# Mutating a helical minibinder against a putative nuclease of Mycoplasmopsis cynos

The binder covers a loop and the adjoining helix on a putative DNA/RNA nuclease from *Mycoplasmopsis cynos*. The loop mixes aliphatic and charged side chains, while the helix presents amides, a phenylalanine and several lysines.

Target sequence: MRKSFKTFLNFIYITIFSILATSCHLSNQKTIVVFVKKVIDGDTIQIINENNELEIIRLYGIDTPETLKLRVNEDMIAKYENFYAQLAKKYLKEQIESSKNKIKISRITKDKFHRTVALIFKNNESLNLLMVEKGYARVAFIQAQNPKKPFYTSTNEQYEFYKELINIELKAKEIQKGIWTHKEADVFFKQL

Starting binder: SMTPRERIRAIIERLRAILQRLQEELQEAEERDGDDSDEIKERINARINIVLAAIFFLKDLLQ

Co-folded model of the target and the binder:
Amino acid sequence: MRKSFKTFLNFIYITIFSILATSCHLSNQKTIVVFVKKVIDGDTIQIINENNELEIIRLYGIDTPETLKLRVNEDMIAKYENFYAQLAKKYLKEQIESSKNKIKISRITKDKFHRTVALIFKNNESLNLLMVEKGYARVAFIQAQNPKKPFYTSTNEQYEFYKELINIELKAKEIQKGIWTHKEADVFFKQL
Amino acid sequence: SMTPRERIRAIIERLRAILQRLQEELQEAEERDGDDSDEIKERINARINIVLAAIFFLKDLLQ
């Protein structure tokens, strides 16, 4: 049985196209490896970026409790807020240190305070999702309902991530993981 | 002499002063980059949370 020369050439073209399509897809991914200089709190880190500059990264779609700031009186913090803020910060720091302070990031946008809002990954695992799964963070600053309002999930990637966040948060609440052993108002002074 | 409510308020003010000192100590520990800095910060944070719990409890007694 003899295969035609045209069949061989078609296989070569399909193979080359597949390689080029894969390479194009990878070059369109904005996931980069960065070094974490400091964990600021459970949802904020400082990195050394690809231009060797300091950059503040806010974890996309999540919110952790806030530490009590110097000279801020306890009327501006919820009953358990500082306790869970320190636990969230410690957990994120431990996860990042387990990969020798090297993580991958995918930048989503900038917030009104000029911080980069990003997905961050340890190996292939989202640390944004992990913080919610373990009950250190709530879902915040992400929504899929109204495109005219802030935090709208304008890409399919953002929308799929929102659905994952909501589902993982629901499971964490059902088993009363971490912060969900308390009423939300006793952990978070700020309402969403 | 002070009323019970005035005594509770005075204790709250003393606890606020302790809280501020603990926060200053925490900030100083964060500025140091030593081998045992995480243990020191954890101990200071445990004290902060105890003082906060005491303040919240006393404020509930005033309500």
């Amino acid at each position: 049985m003899r295969k035609s020369f045209k069949t061989f050439l078609n296989f070569i073209y399909i193979t080359i196209f597949s390689i080029l399509a894969t390479s194009c897809h990878l070059s369109n991914q904005k996931t980069i490896v960065v070094f974490v200089k400091k964990v600021i709190d459970g949802d904020t880190i400082q990195i050394i970026n690809e231009n060797n500059e300091l950059e503040i990264i806010r974890l996309y779609g999540i919110d952790t409790p806030e530490t009590l700031k110097l000279r801020v009186n306890e009327d501006m913090i919820a009953k358990y807020e500082n306790f869970y803020a320190q636990l969230a910060k410690k957990y994120l720091k431990e996860q990042i240190e387990s990969s020798k302070n090297k993580i991958k990031i995918s930048r989503i946008t900038k917030d009104k305070f000029h911080r980069t809002v990003a997905l961050i990954f340890k190996n292939n695992e989202s640390l944004n999702l992990l913080m919610v799964e373990k009950g250190y963070a709530r879902v915040a600053f992400i929504q899929a309902q109204n495109p005219k309002k802030p935090f709208y999930t304008s890409t399919n990637e953002q929308y799929e991530f929102y659905k994952e966040l909501i589902n993982i948060e629901l499971k964490a609440k059902e088993i009363q993981k971490g912060i969900w052993t308390h009423k939300e108002a006793d952990v978070f002074f700020k309402q969403l | 002499s002070m009323t019970p409510r005035e005594r509770i308020r005075a204790i709250i003010e003393r606890l606020r002063a302790i809280l501020q000192r603990l926060q200053e100590e925490l900030q100083e520990a964060e500025e140091r980059d030593g081998d045992d800095s995480d243990e020191i910060k954890e101990r200071i944070n445990a004290r902060i949370n105890i003082v906060l719990a005491a303040i919240f409890f006393l404020k509930d007694l005033l309500q």

Binder helix 1 lies against the target loop, Leu68 to Lys79. Helix 2 spans both that loop and the target helix, Asn82 to Lys93. The binder has 63 residues, so all higher numbers belong to the target. Every structure and every change in binding described here is computed, not measured.

## 1. R16Y and Q23F

In helix 1, Arg16 forms a salt bridge with target Glu74, while Gln23 rests on Leu68 and Leu70 and hydrogen-bonds to the Lys69 backbone. With R16Y and Q23F in place, predicted binding falls sharply. The variant cannot be placed reliably on the target, so its contacts are unknown. Exchanging two polar anchors for bulky rings may be responsible.

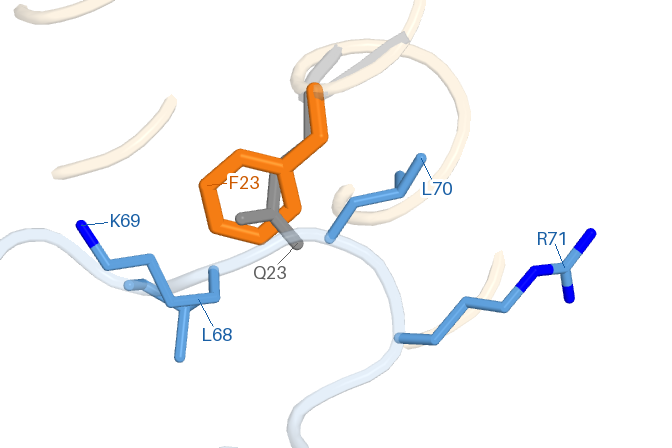
Q23F overlaid on the starting pose near target Leu68 to Arg71, with the old side chain gray, the new one orange and target residues blue. Throughout, dashed lines are the polar contacts of just the one model drawn; the text goes by what most predictions agree on, which may be fewer bonds.

## 2. E24H and N45Y

Binder Glu24 only grazes Leu70, whereas Asn45, in helix 2, lies against Gln86 and hydrogen-bonds to it. Adding E24H and N45Y should make binding weaker. His24 remains peripheral, and Tyr45 touches Gln86 without the hydrogen bond. That loss is a plausible cause, though the two mutations are not separated.

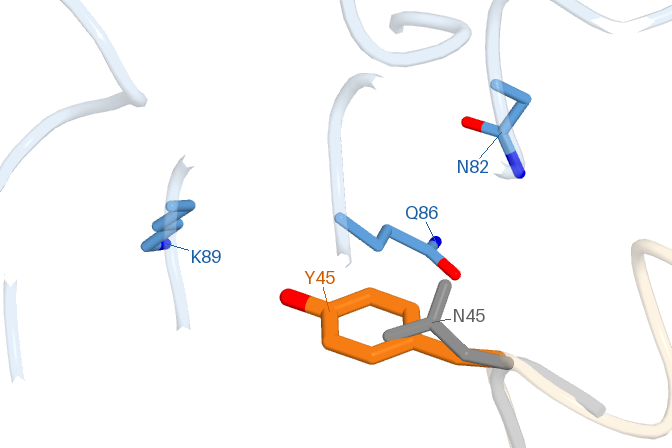
N45Y beside target Asn82, Gln86 and Lys89.

## 3. L26V

Leu26, in binder helix 1, makes no lasting contact with the target. L26V is expected to improve binding, and the variant becomes the running best. Val26 has no steady partner either. Elsewhere, binder Glu30 gains a salt bridge to target Lys38, while binder Lys41 approaches the like-charged Lys89. The benefit may be indirect, with the smaller side chain altering how the helices settle.

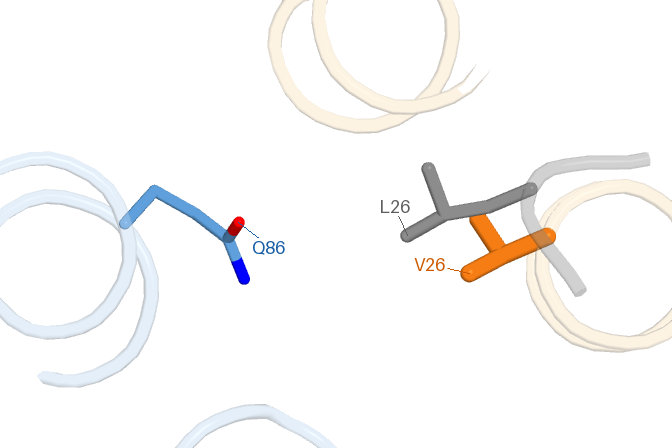
L26V shown with target Gln86.

## 4. E30I and F56Y

Binder Glu30 pairs with target Lys38, and Phe56, in helix 2, lies across Glu74, Ala78 and Lys79. In the model, E30I with F56Y weakens binding. Ile30 loses touch with the target. Tyr56 hydrogen-bonds to the backbone of Glu74 and Ile77, but binder Lys59 loses its pairing with Asp75. The new bonds apparently do not repay the lost salt bridges.

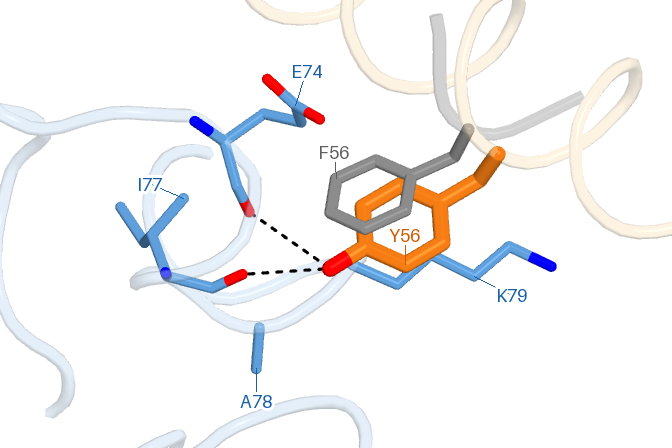
F56Y among target Glu74, Ile77, Ala78 and Lys79.

## 5. Q23I and D38Q

Binder Gln23 touches both loop leucines and now bonds to the backbone of Lys69 and Val72; binder Asp38, in helix 2, forms a salt bridge with Lys93. Computationally, the binder carrying Q23I and D38Q compares unfavorably with the running best. Ile23 keeps the leucine contacts, but its side chain cannot hydrogen-bond, and Gln38 offers Lys93 only an uncharged partner. Either loss could account for the decline.

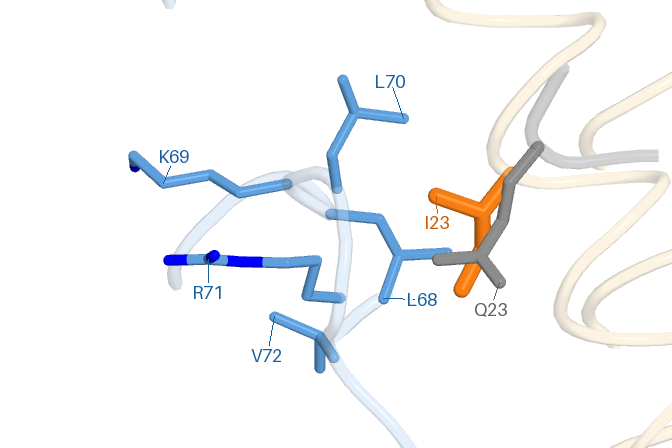
Q23I against target Leu68 to Val72.

## 6. N45L and I55V

In helix 2, Asn45 hydrogen-bonds to both Asn82 and Gln86, and Ile55 leans on Glu74. Set against the running best, the N45L and I55V variant is predicted to be a much weaker binder. Val55 still reaches Glu74, while Leu45 touches Gln86 but makes neither bond. This points to position 45, without excluding a cost at 55.

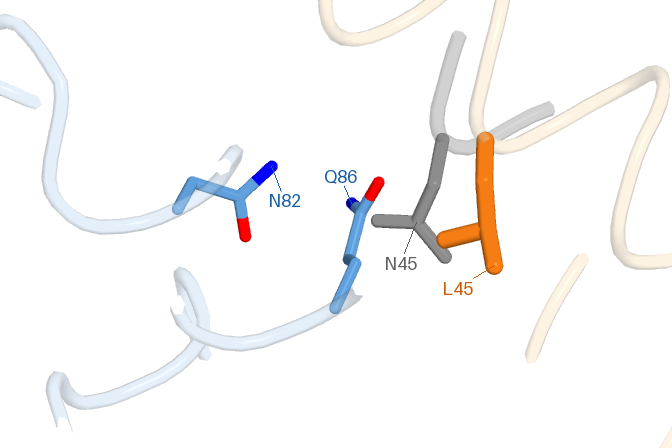
N45L facing target Asn82 and Gln86.

## 7. Q23Y and I48F

Binder Gln23 holds the loop backbone, while Ile48, in helix 2, only brushes Leu68 and Asn82. With Q23Y and I48F in place, modelled binding drops steeply. Tyr23 spreads over the loop and bonds to its backbone, and Phe48 meets Leu68, Val72 and Asn82. However, binder Asn45 loses its bond to Gln86, and Asn49 its bond to the Phe83 backbone. The added bulk may displace helix 2 from these partners.

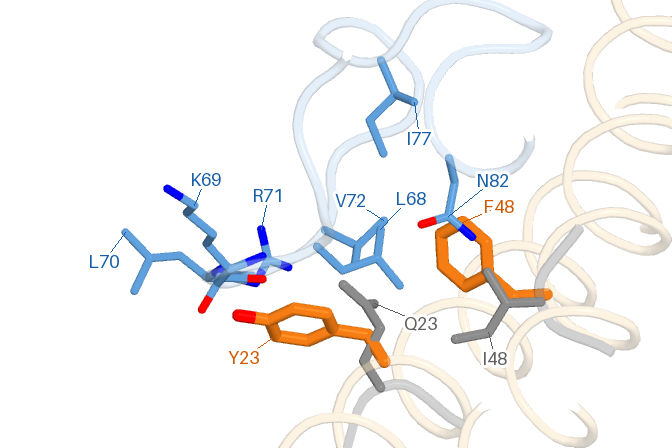
Q23Y and I48F with target Leu68 to Val72, Ile77 and Asn82.

## 8. E30K and I48K

Binder Glu30 complements target Lys38, and Ile48 sits just within reach of Leu68 and Asn82. Adding E30K and I48K is expected to make binding far weaker. Lys30 has no stable partner, and although Lys48 bonds to the Leu68 backbone, binder Gln23 and Asn45 both lose hydrogen bonds. Extra positive charge probably suits this lysine-rich surface poorly.

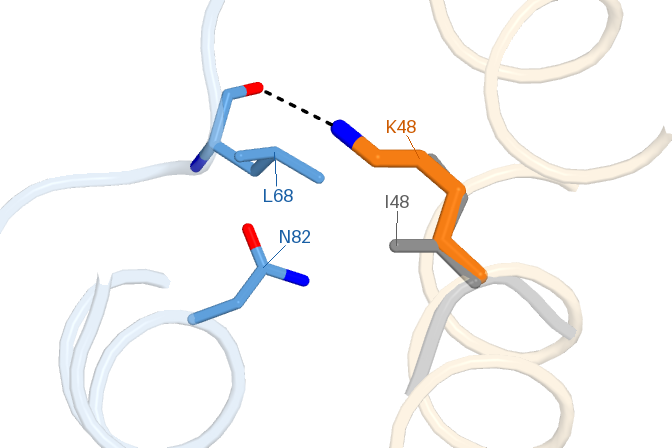
I48K near target Leu68 and Asn82.

## 9. N45E and F56Y

Binder Asn45 links Asn82 and Gln86, and Phe56 covers Glu74, Ala78 and Lys79. N45E with F56Y is expected to weaken binding greatly. Glu45 keeps the bond to Asn82 but not to Gln86, and Tyr56 again bonds to the loop backbone. Unlike an amide, a carboxylate cannot donate a hydrogen bond, which may explain part of the loss.

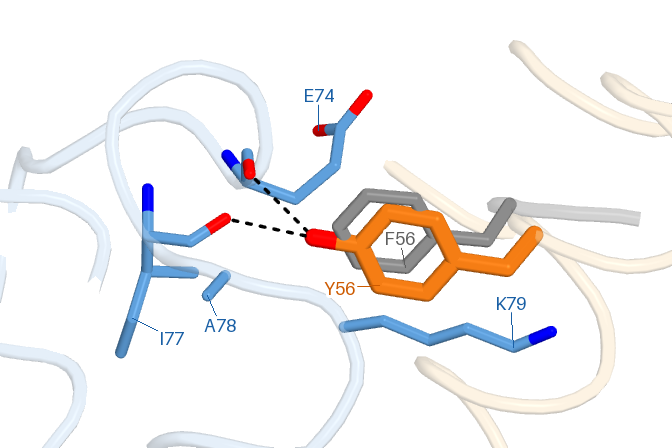
F56Y beside target Glu74 and Ile77 to Lys79.

## 10. F56H

Here binder Phe56, which contacts Glu74, Ala78 and Lys79, changes alone. F56H weakens computed binding. His56 retains only Lys79, suggesting that a smaller, more polar ring covers the nonpolar parts of this loop less well.

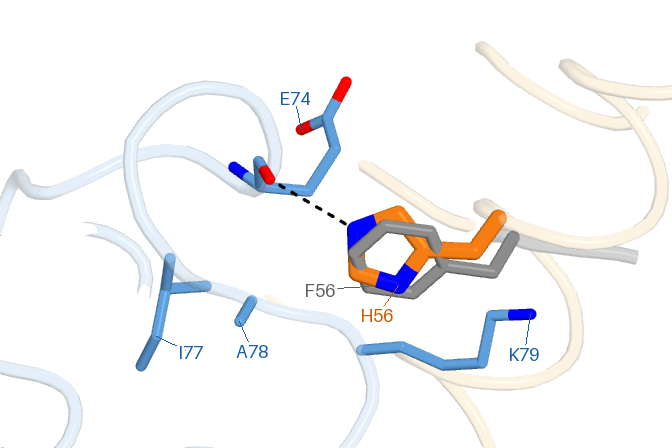
F56H with target Glu74, Ile77, Ala78 and Lys79.

## 11. N49D and F56I

In helix 2, Asn49 bonds to Asn82 and the Phe83 backbone, while Phe56 rests on the end of the loop. Computationally, the binder carrying N49D and F56I binds less well than the running best. Asp49 keeps the Asn82 bond and still touches Phe83, but loses the backbone bond; Ile56 reaches only Lys79. The missing amide donor and the missing ring could both contribute.

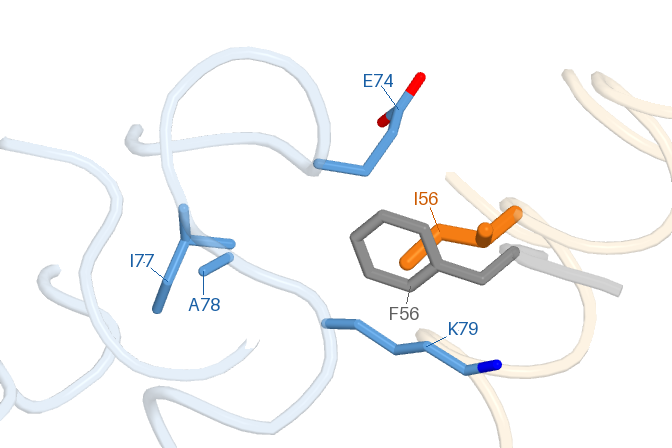
F56I near target Glu74 and Ile77 to Lys79.

## 12. N45A

This trial isolates binder Asn45, the partner of Asn82 and Gln86. Against the running best, the N45A variant is predicted to be a far weaker binder. Ala45 makes no steady contact, and the salt bridges to target Lys38 and Lys93 disappear, although binder Asp60 gains one with Lys79. The asparagine seems to help position the binder beyond its immediate neighbors.

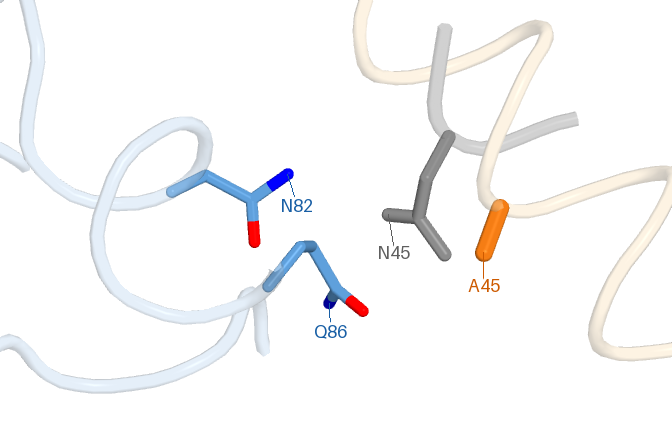
N45A opposite target Asn82 and Gln86.

## 13. L19F and E24D

In helix 1, Leu19 contacts only Leu68, and Glu24 skims Leu70. With L19F and E24D in place, predicted binding rises, and both join L26V in the running best. Phe19 extends across Leu68, Val72, Asn73 and Glu74, while Asp24 forms a salt bridge with Arg71. Binder Gln20 also engages Arg71, though Gln23 releases Lys69 and Leu70. Broader packing and the new charge pair may both help, but neither mutation is tested alone.

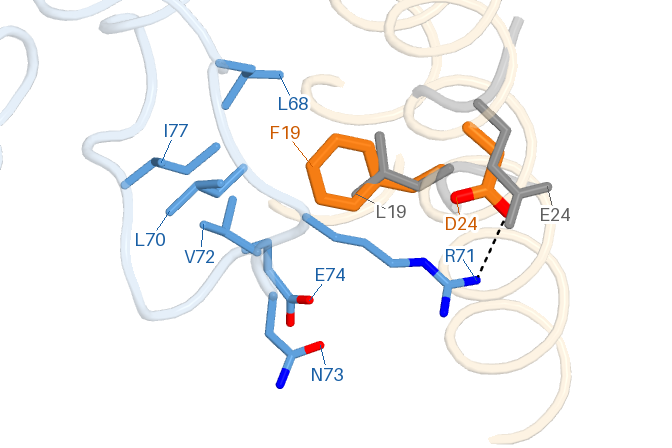
L19F and E24D along target Leu68, Leu70 to Glu74, and Ile77.

## 14. Q20M

Gln20, in binder helix 1, now hydrogen-bonds to Arg71, Asn73 and the Val72 backbone. Adding Q20M should leave predicted binding about the same, and the mutation is not kept. Met20 lies against Arg71 and Asn73 without those bonds. Packing may offset their loss, or they may be worth little in competition with water.

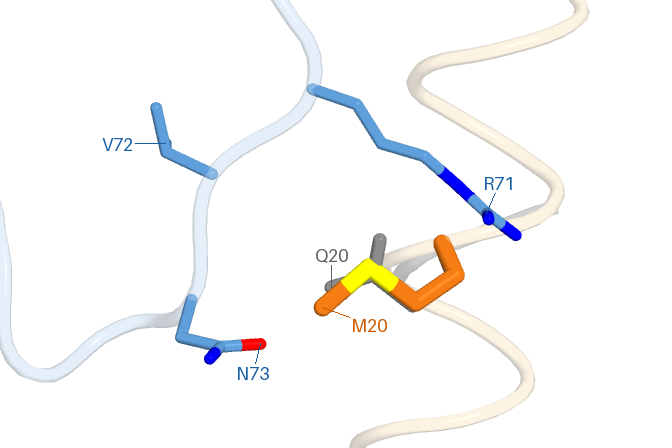
Q20M beside target Arg71, Val72 and Asn73.

## 15. N45H and N49S

Binder Asn45 and Asn49 share Asn82 and bond to Gln86 and the Phe83 backbone, respectively. N45H with N49S is expected to weaken binding. Ser49 preserves the contacts of the asparagine. His45 bonds to Asn82 and touches Leu68 and Gln86, but the hydrogen bond to Gln86 is gone. That loss, common to every replacement at position 45, is the likeliest explanation.

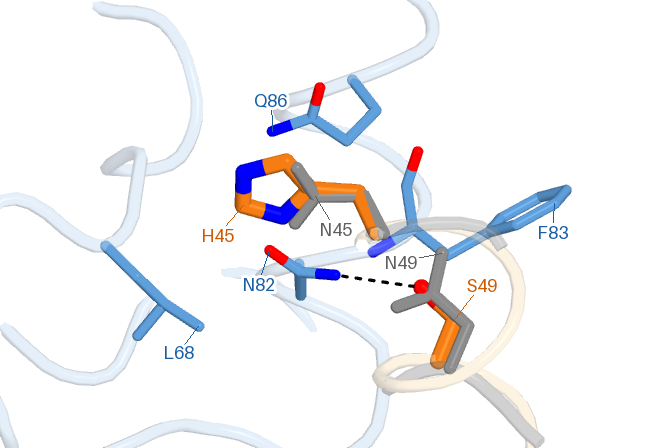
N45H and N49S with target Leu68, Asn82, Phe83 and Gln86.

## What the target wants from a binder

The best design carries L19F, E24D and L26V, and is predicted to bind far better than the starting one.

Final binder: SMTPRERIRAIIERLRAIFQRLQDEVQEAEERDGDDSDEIKERINARINIVLAAIFFLKDLLQ

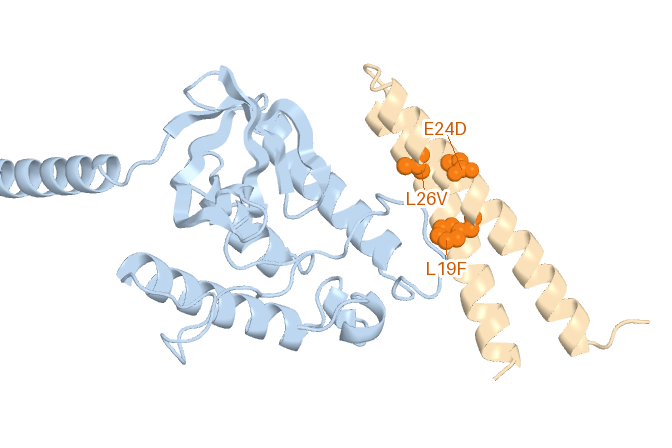
The final complex, with the target pale blue, the binder pale orange and the side chains changed by L19F, E24D and L26V as orange spheres.

Against the target helix, the predictions favor short amides. Asn45 has the clearest support, since every variant replacing it fares worse; Asn49 accompanies it but is tested only in pairs. Against the loop, they favor phenylalanine at 56, a backbone-bonding glutamine at 23, and Phe19 together with Asp24. Position 20 accepts glutamine or methionine, and valine is preferred to leucine at 26 despite making no steady contact.

Complementary charges surround these positions: binder Glu30, Asp38, Glu42 and Asp60 meet target lysines, while Arg16 and Lys59 meet Glu74. The predictions disfavor variants that remove or reverse such charges, place large rings at 23 and 48 together, or give up the hydrogen bond to Gln86, even when they gain contacts elsewhere.